# Tuning a nanobody against a molybdopterin synthase subunit

The starting design is a 122-residue nanobody (VHH) that the model cannot place reliably on its target, the molybdopterin synthase sulfur carrier subunit from Breoghania. All structures and effects here come from computation, not experiment.

Target sequence: MSETNLTSPVGTRRIQLRAGLVERAAMPFLDIPVPAQASAAALRAGIAEAYPELADVLGGCLLIAGDRVLGEDETVSAGMPLALVPPMRGG

Starting nanobody: QVQLQESGGGLVQAGGSLRLSCAASGTIFEYDKMGWYRQAPGKEREFVATINDEGKTAYADSVKGRFTISRDNAKNTVYLQMNSLKPEDTAVYYCAVRGFTLGFYFIPSVYWGQGTQVTVSS

Modelled complex:
Amino acid sequence: MSETNLTSPVGTRRIQLRAGLVERAAMPFLDIPVPAQASAAALRAGIAEAYPELADVLGGCLLIAGDRVLGEDETVSAGMPLALVPPMRGG
Amino acid sequence: QVQLQESGGGLVQAGGSLRLSCAASGTIFEYDKMGWYRQAPGKEREFVATINDEGKTAYADSVKGRFTISRDNAKNTVYLQMNSLKPEDTAVYYCAVRGFTLGFYFIPSVYWGQGTQVTVSS
């Protein structure tokens, strides 16, 4: 709650980046303009539009809400922590 | 509004070099990241290279060691030096910038150029 990276700009949703995505984006998180309740598909589209440097790898990435992987049509409630994780082989 | 103008494309033989430039104009007062992307016919647009406001770069694996991105902040211009060009590099190259504009200081936006054709003949 007191962490400065927990507050996103107005009208955006913050998604934490993991592993090599941090290096590719040169930042530890993304802020994307999506509805507060957005599907995994909407989140991916928002990421691709706002962060084109990630667009071509997004299809292989997992979206995590809290402690579980989102299905493509699944929506998340506002305030649920989100992360984007690259595909891991054995990891 | 923000306008991007790419230049430097053209026809070149394999092994040759080209330097692309992209000048940004308009109401952007601070650029977060500038980059190059390419799209070959029938394929999806792909990431080529980016450079952030601190000079940190990232490259697609297919271009590492051959392409170099740089920026001139005084001119609001990003460059892509492309060496050792291959026919597989043939594509329309787009620049994109992410930055803050007047009136939207806290929410950066992404702006795209119209593209410049690069054709590498064998």

Residues are numbered sequentially along each chain, not by an antibody scheme. Mutations are always in the nanobody, and each mutant is compared with the baseline, the best design so far.

## L102→Y/F106→L/V110→I

What happens if three CDR3 residues, none with known contacts, become tyrosine, leucine and isoleucine? The mutant scores below the baseline. Its position on the target is also uncertain, so contacts offer no explanation.

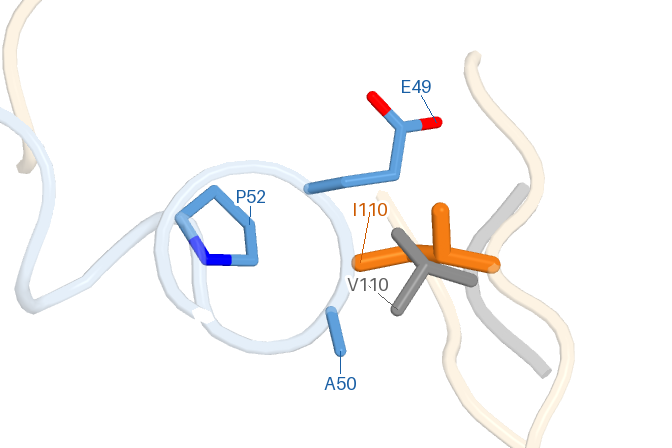
V110→I near target E49, A50 and P52, with the old side chain gray, the new one orange and target residues blue. These views use one predicted model apiece and draw its polar contacts as dashes; the text counts only contacts that most of the models share.

## F104→D/V110→I

How does an acid in place of CDR3's aromatic F104 fare alongside isoleucine at 110? Predicted binding is weaker. The nanobody remains unplaced, and neither mutation can be singled out.

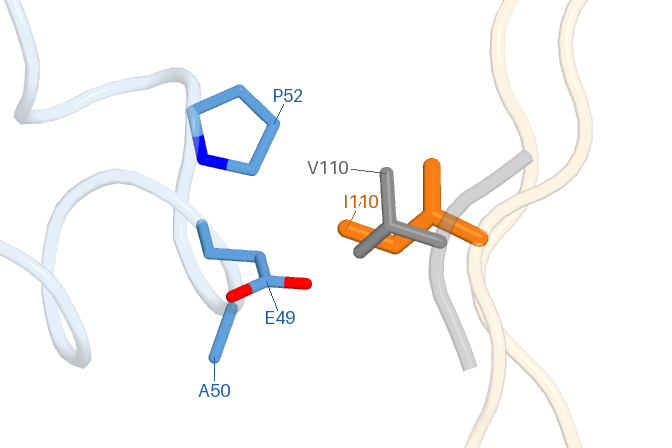
V110→I with target E49, A50 and P52.

## L102→Y/V110→I

What about the tyrosine and isoleucine together, with F106 left alone? This pair is predicted to impair binding, again without a dependable pose. The earlier decline therefore does not require F106→L.

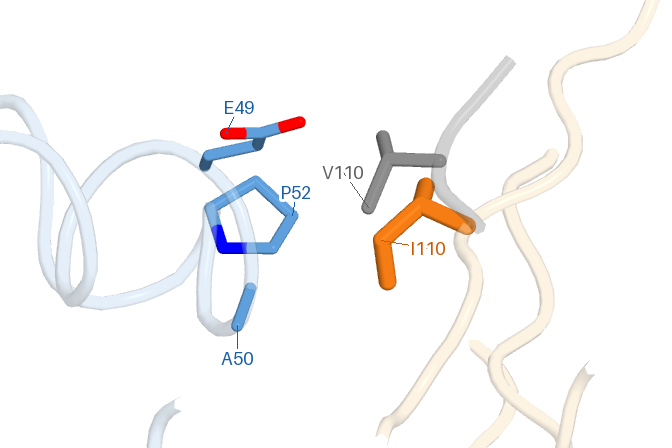
V110→I beside target E49, A50 and P52.

## V110→I

On its own, what does one extra carbon at position 110 do? Computed binding goes down. With neither version reliably docked, this says little about what the position needs in a formed interface.

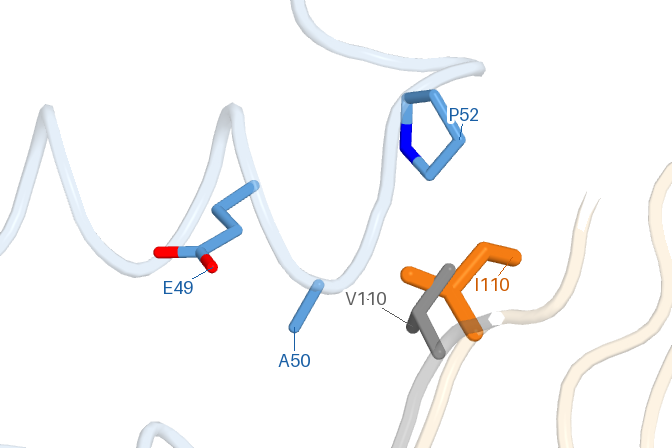
V110→I and target residues E49, A50 and P52.

## R98→G

R98, early in CDR3, has no assignable partner yet, so what follows from removing its charged side chain? The mutant is less likely to bind, by the model. No clear pose emerges to show why.

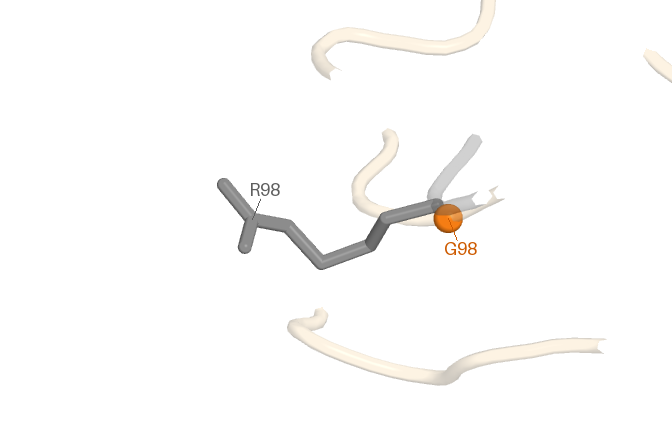
R98→G, with the old binder laid onto the new pose and no target residue close enough to draw.

## T101→R/F106→L/S109→T

Suppose the unplaced CDR3 gains an arginine, trades a ring for leucine and adds a methyl group at 109: what then? Predicted binding is stronger, and this mutant becomes the baseline.

The nanobody now has a defined pose, with L106 resting against target P9, while R101 and T109 make no lasting contact with the target. They might shape the loop, but the credit belongs to the three together.

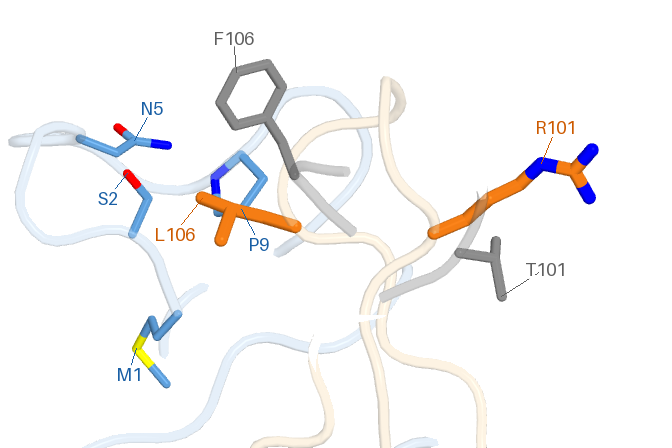
F106→L and T101→R with target M1, S2, N5 and P9.

## P108→I/V110→I

In CDR3, P108 only grazes target D31, A50 and Y51, while V110 lies against target A50 and P52. What does isoleucine at both sites do? Computed binding stays about level, so the baseline stands.

I108 meets target P33 and A50, and I110 keeps valine's partners. The nanobody also moves, taking L106 from target P9 to T12 and D31. Contacts are rearranged with no evident net benefit.

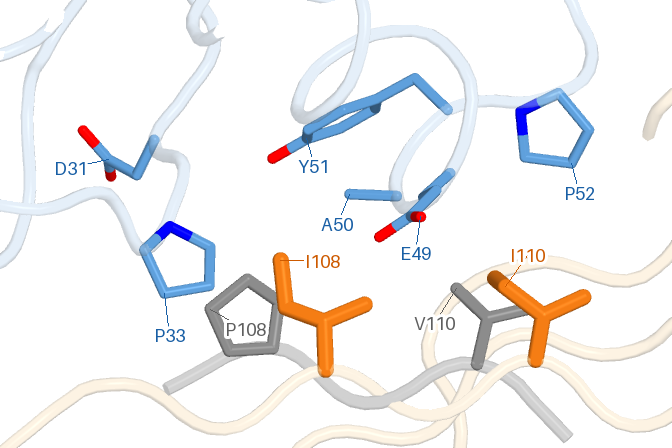
P108→I and V110→I with target D31, P33, E49, A50, Y51 and P52.

## I28→T/P108→I

What if the lightly engaged P108 becomes isoleucine while I28, a CDR1 residue with no regular target partner, becomes threonine? The mutant scores above the baseline, and both mutations are carried forward.

I108 again lies against target P33 and A50, nonpolar partners that suit a branched hydrocarbon, while T28 stays out of contact. The packing plausibly helps, but neither mutation is tested alone, and the previous mutant had it without gaining.

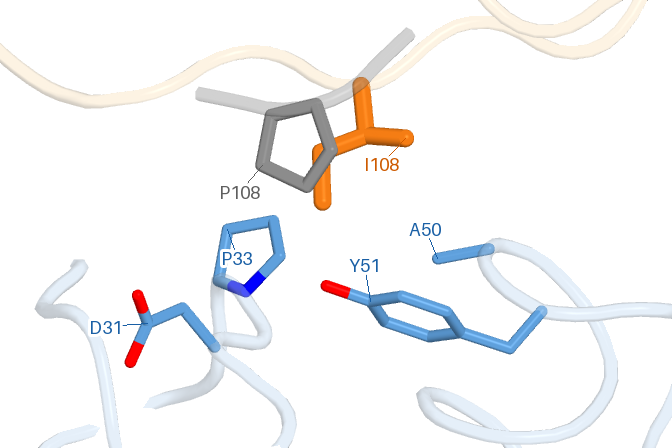
P108→I with target D31, P33, A50 and Y51.

## K33→I

The nanobody's K33, in CDR1, hydrogen-bonds to the backbone of target A25 and forms a salt bridge with target E53. How does isoleucine do here? Predicted binding is far weaker, and the defined pose is lost.

Isoleucine cannot make those polar contacts, but it also puts branched bulk near the backbone. This mutant alone cannot separate charge from fit.

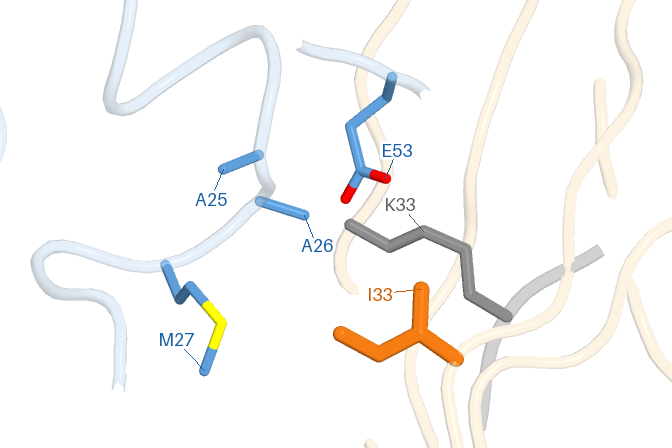
K33→I with target A25, A26, M27 and E53.

## R98→S

R98 now hydrogen-bonds to the backbone of target A50, leans on Y51 and pairs with the charge of E53. What happens with serine instead? Computed binding drops sharply, and the model can no longer place the nanobody.

Serine is short and uncharged, so it probably cannot replace arginine's combination of reach, packing and charge. Glycine's earlier result points the same way.

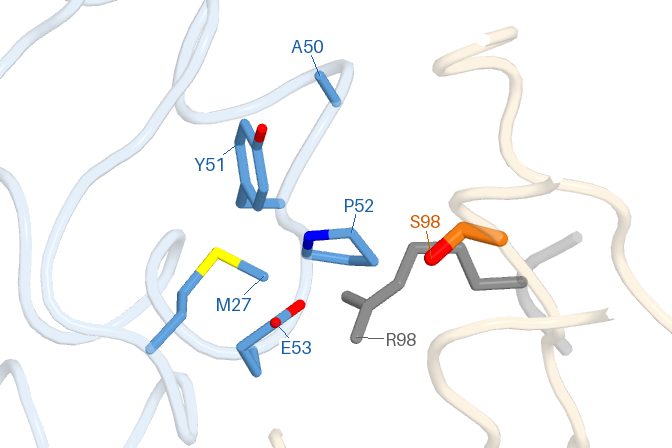
R98→S with target M27, A50, Y51, P52 and E53.

## K33→Y

Tyrosine can donate a hydrogen bond, so how does it fare in place of K33, the partner of target A25 and E53? The mutant is much less likely to bind, by the model, and has no trustworthy pose. Like isoleucine, the rigid ring may fit poorly where a slender, flexible lysine can thread through.

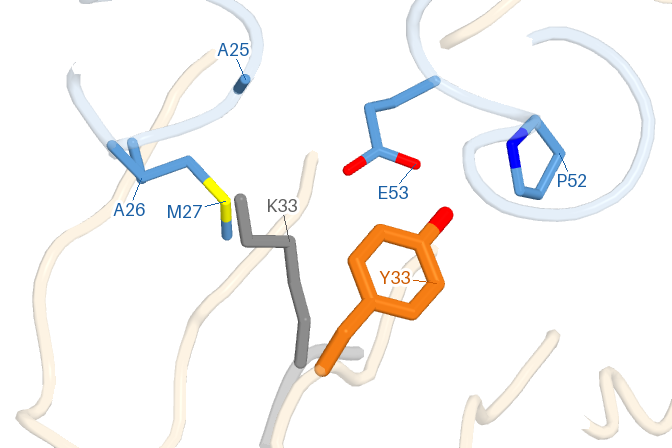
K33→Y with target A25, A26, M27, P52 and E53.

## A58→N

A58, in CDR2, sits against target R24. What does a larger, polar asparagine bring? It is predicted to impair binding.

N58 keeps the R24 contact and adds a hydrogen bond to the backbone of target E23. However, the nanobody repositions, parting Y105 from target V10 and I108 from target P33. Accommodating the larger residue seems to cost more than the bond returns.

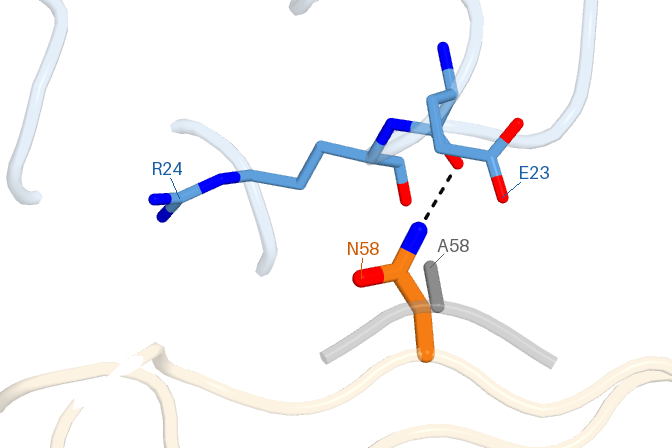
A58→N with target E23 and R24.

## A58→G

And if A58 gives up the methyl group that meets target R24? Computed binding goes up, and G58 joins the baseline.

Glycine only brushes target E23, R24 and A26, but elsewhere the nanobody's T50 settles against target A25 and its L106 against target D31. Together with the asparagine result, this suggests that less bulk at 58 lets the surfaces seat better.

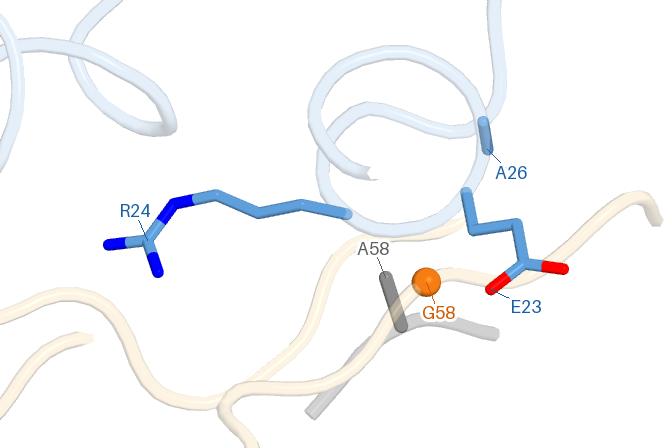
A58→G with target E23, R24 and A26.

## V110→N

V110 makes nonpolar contact with target A50 and P52, so what does an amide change? Predicted binding is much the same, and valine stays.

N110 still touches P52 and hydrogen-bonds to the backbones of target E49 and A50. Those bonds may merely repay the cost of taking polar groups out of water.

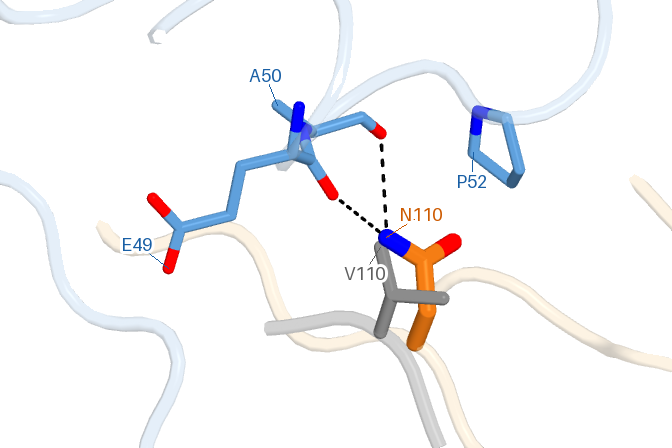
V110→N with target E49, A50 and P52.

## K33→A

K33 still bonds to target A25 and E53, and now also rests on A26. What comes of trimming it to alanine? The mutant is more likely to bind, by the model, and becomes the baseline.

A33 hardly reaches target E53, but the nanobody's T50 now lies against that glutamate and hydrogen-bonds to it. Lysine's salt bridge is thus dispensable, at least with G58 present. Alanine probably leaves room for this arrangement, which isoleucine and tyrosine, tried on an earlier baseline, may have crowded.

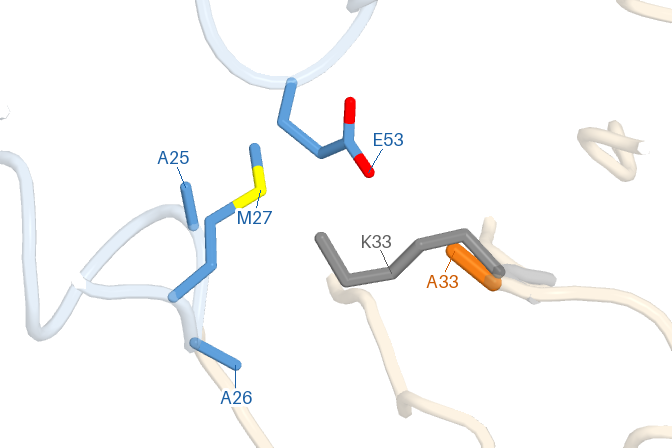
K33→A with target A25, A26, M27 and E53.

## F100→R

F100, in CDR3, just skims target Y51. What does a positive charge do there? The mutant scores about level with the baseline and is not kept. R100 forms a salt bridge with target D31, but such pairs often yield little when water competes for both charges.

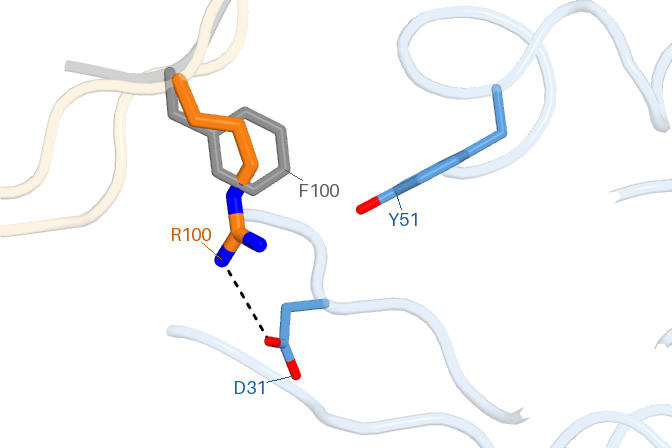
F100→R with target D31 and Y51.

## G99→R/L102→Y/V110→I

G99 and L102 have no consistent target contact, while V110 touches target A50 and P52. What if all three CDR3 residues grow? Computed binding hardly moves, and the baseline holds. R99 and Y102 find no stable partners and I110 keeps the same ones, so the added bulk apparently goes unused.

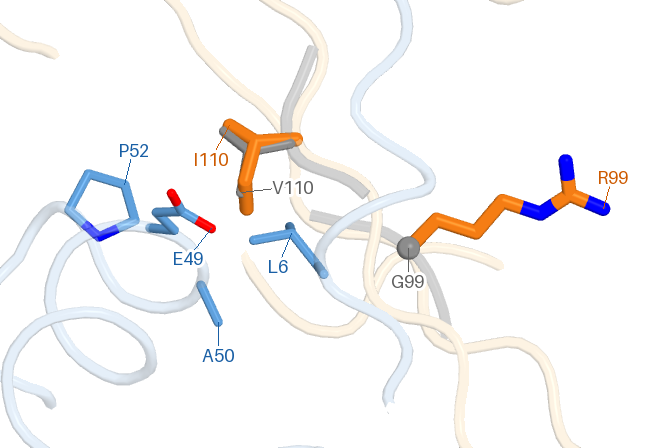
V110→I and G99→R with target L6, E49, A50 and P52.

## L102→Y/Y105→G/V110→I

Y105, in CDR3, lies against target V10. What happens when it becomes glycine, while the unengaged L102 becomes tyrosine and V110, beside target A50 and P52, becomes isoleucine? Predicted binding is essentially unchanged, and the baseline remains.

The V10 contact disappears, Y102 gains none and I110 retains valine's partners. Y105 looks peripheral, although the accompanying mutations could mask a loss.

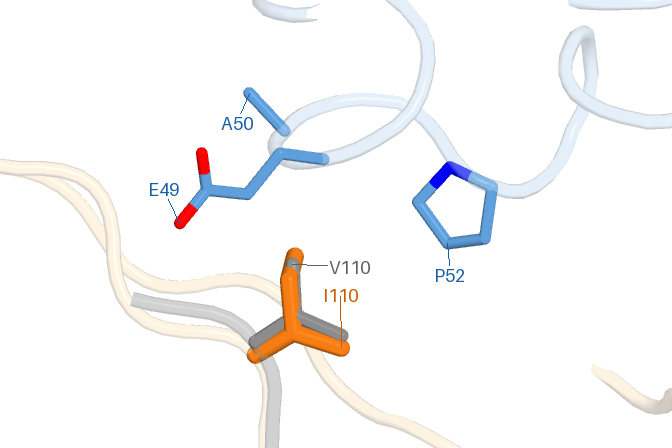
V110→I next to target E49, A50 and P52.

## The resulting design

The best design carries I28→T/K33→A/A58→G/T101→R/F106→L/P108→I/S109→T. Its predicted binding is far stronger than the starting design's, and its interface is modelled with confidence.

Final nanobody: QVQLQESGGGLVQAGGSLRLSCAASGTTFEYDAMGWYRQAPGKEREFVATINDEGKTGYADSVKGRFTISRDNAKNTVYLQMNSLKPEDTAVYYCAVRGFRLGFYLIITVYWGQGTQVTVSS

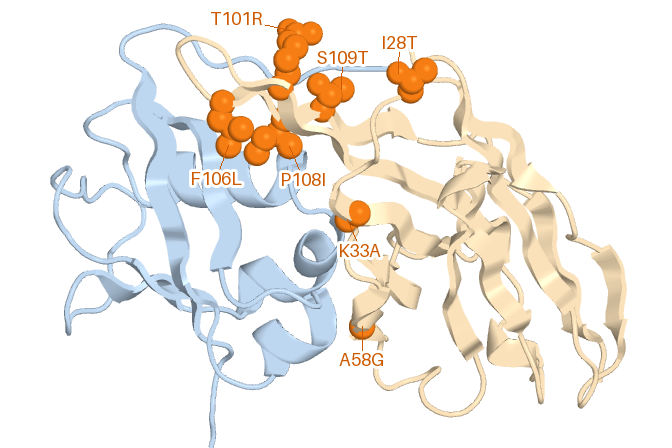
The whole final complex, with the target pale blue, the binder pale orange and side chains that differ from the start as orange spheres.

## What this target wants

The predictions favor a binder centered on the target's A50, Y51, P52 and E53. The clearest need is arginine at nanobody position 98, which reaches A50, Y51 and E53 at once. Nonpolar side chains cover the surrounding patch: I108 on target P33, A50 and Y51, V110 on target A50 and P52, and L106 against target D31. Position 110 also tolerates asparagine.

Several unmutated residues complete the modelled interface. Framework Y37 and W112 rest on target P52, and Y37 hydrogen-bonds to the backbone of target E53. Framework F47 contacts target R24, E53 and D56. In CDR2, T50 hydrogen-bonds to target E53 and N52 to the backbone of target A26. The nanobody's E46 lies near the like-charged target D56, a possible repulsion that remains untested.

Facing the target's stretch from E23 to A26, the predictions favor small residues: alanine at nanobody position 33 and glycine at 58. They argue against shortening R98, placing branched or aromatic bulk at 33, and enlarging 58. They also give little reason to add a hydrogen bond or salt bridge for its own sake, since those gained at 58, 100 and 110 bring no computed improvement.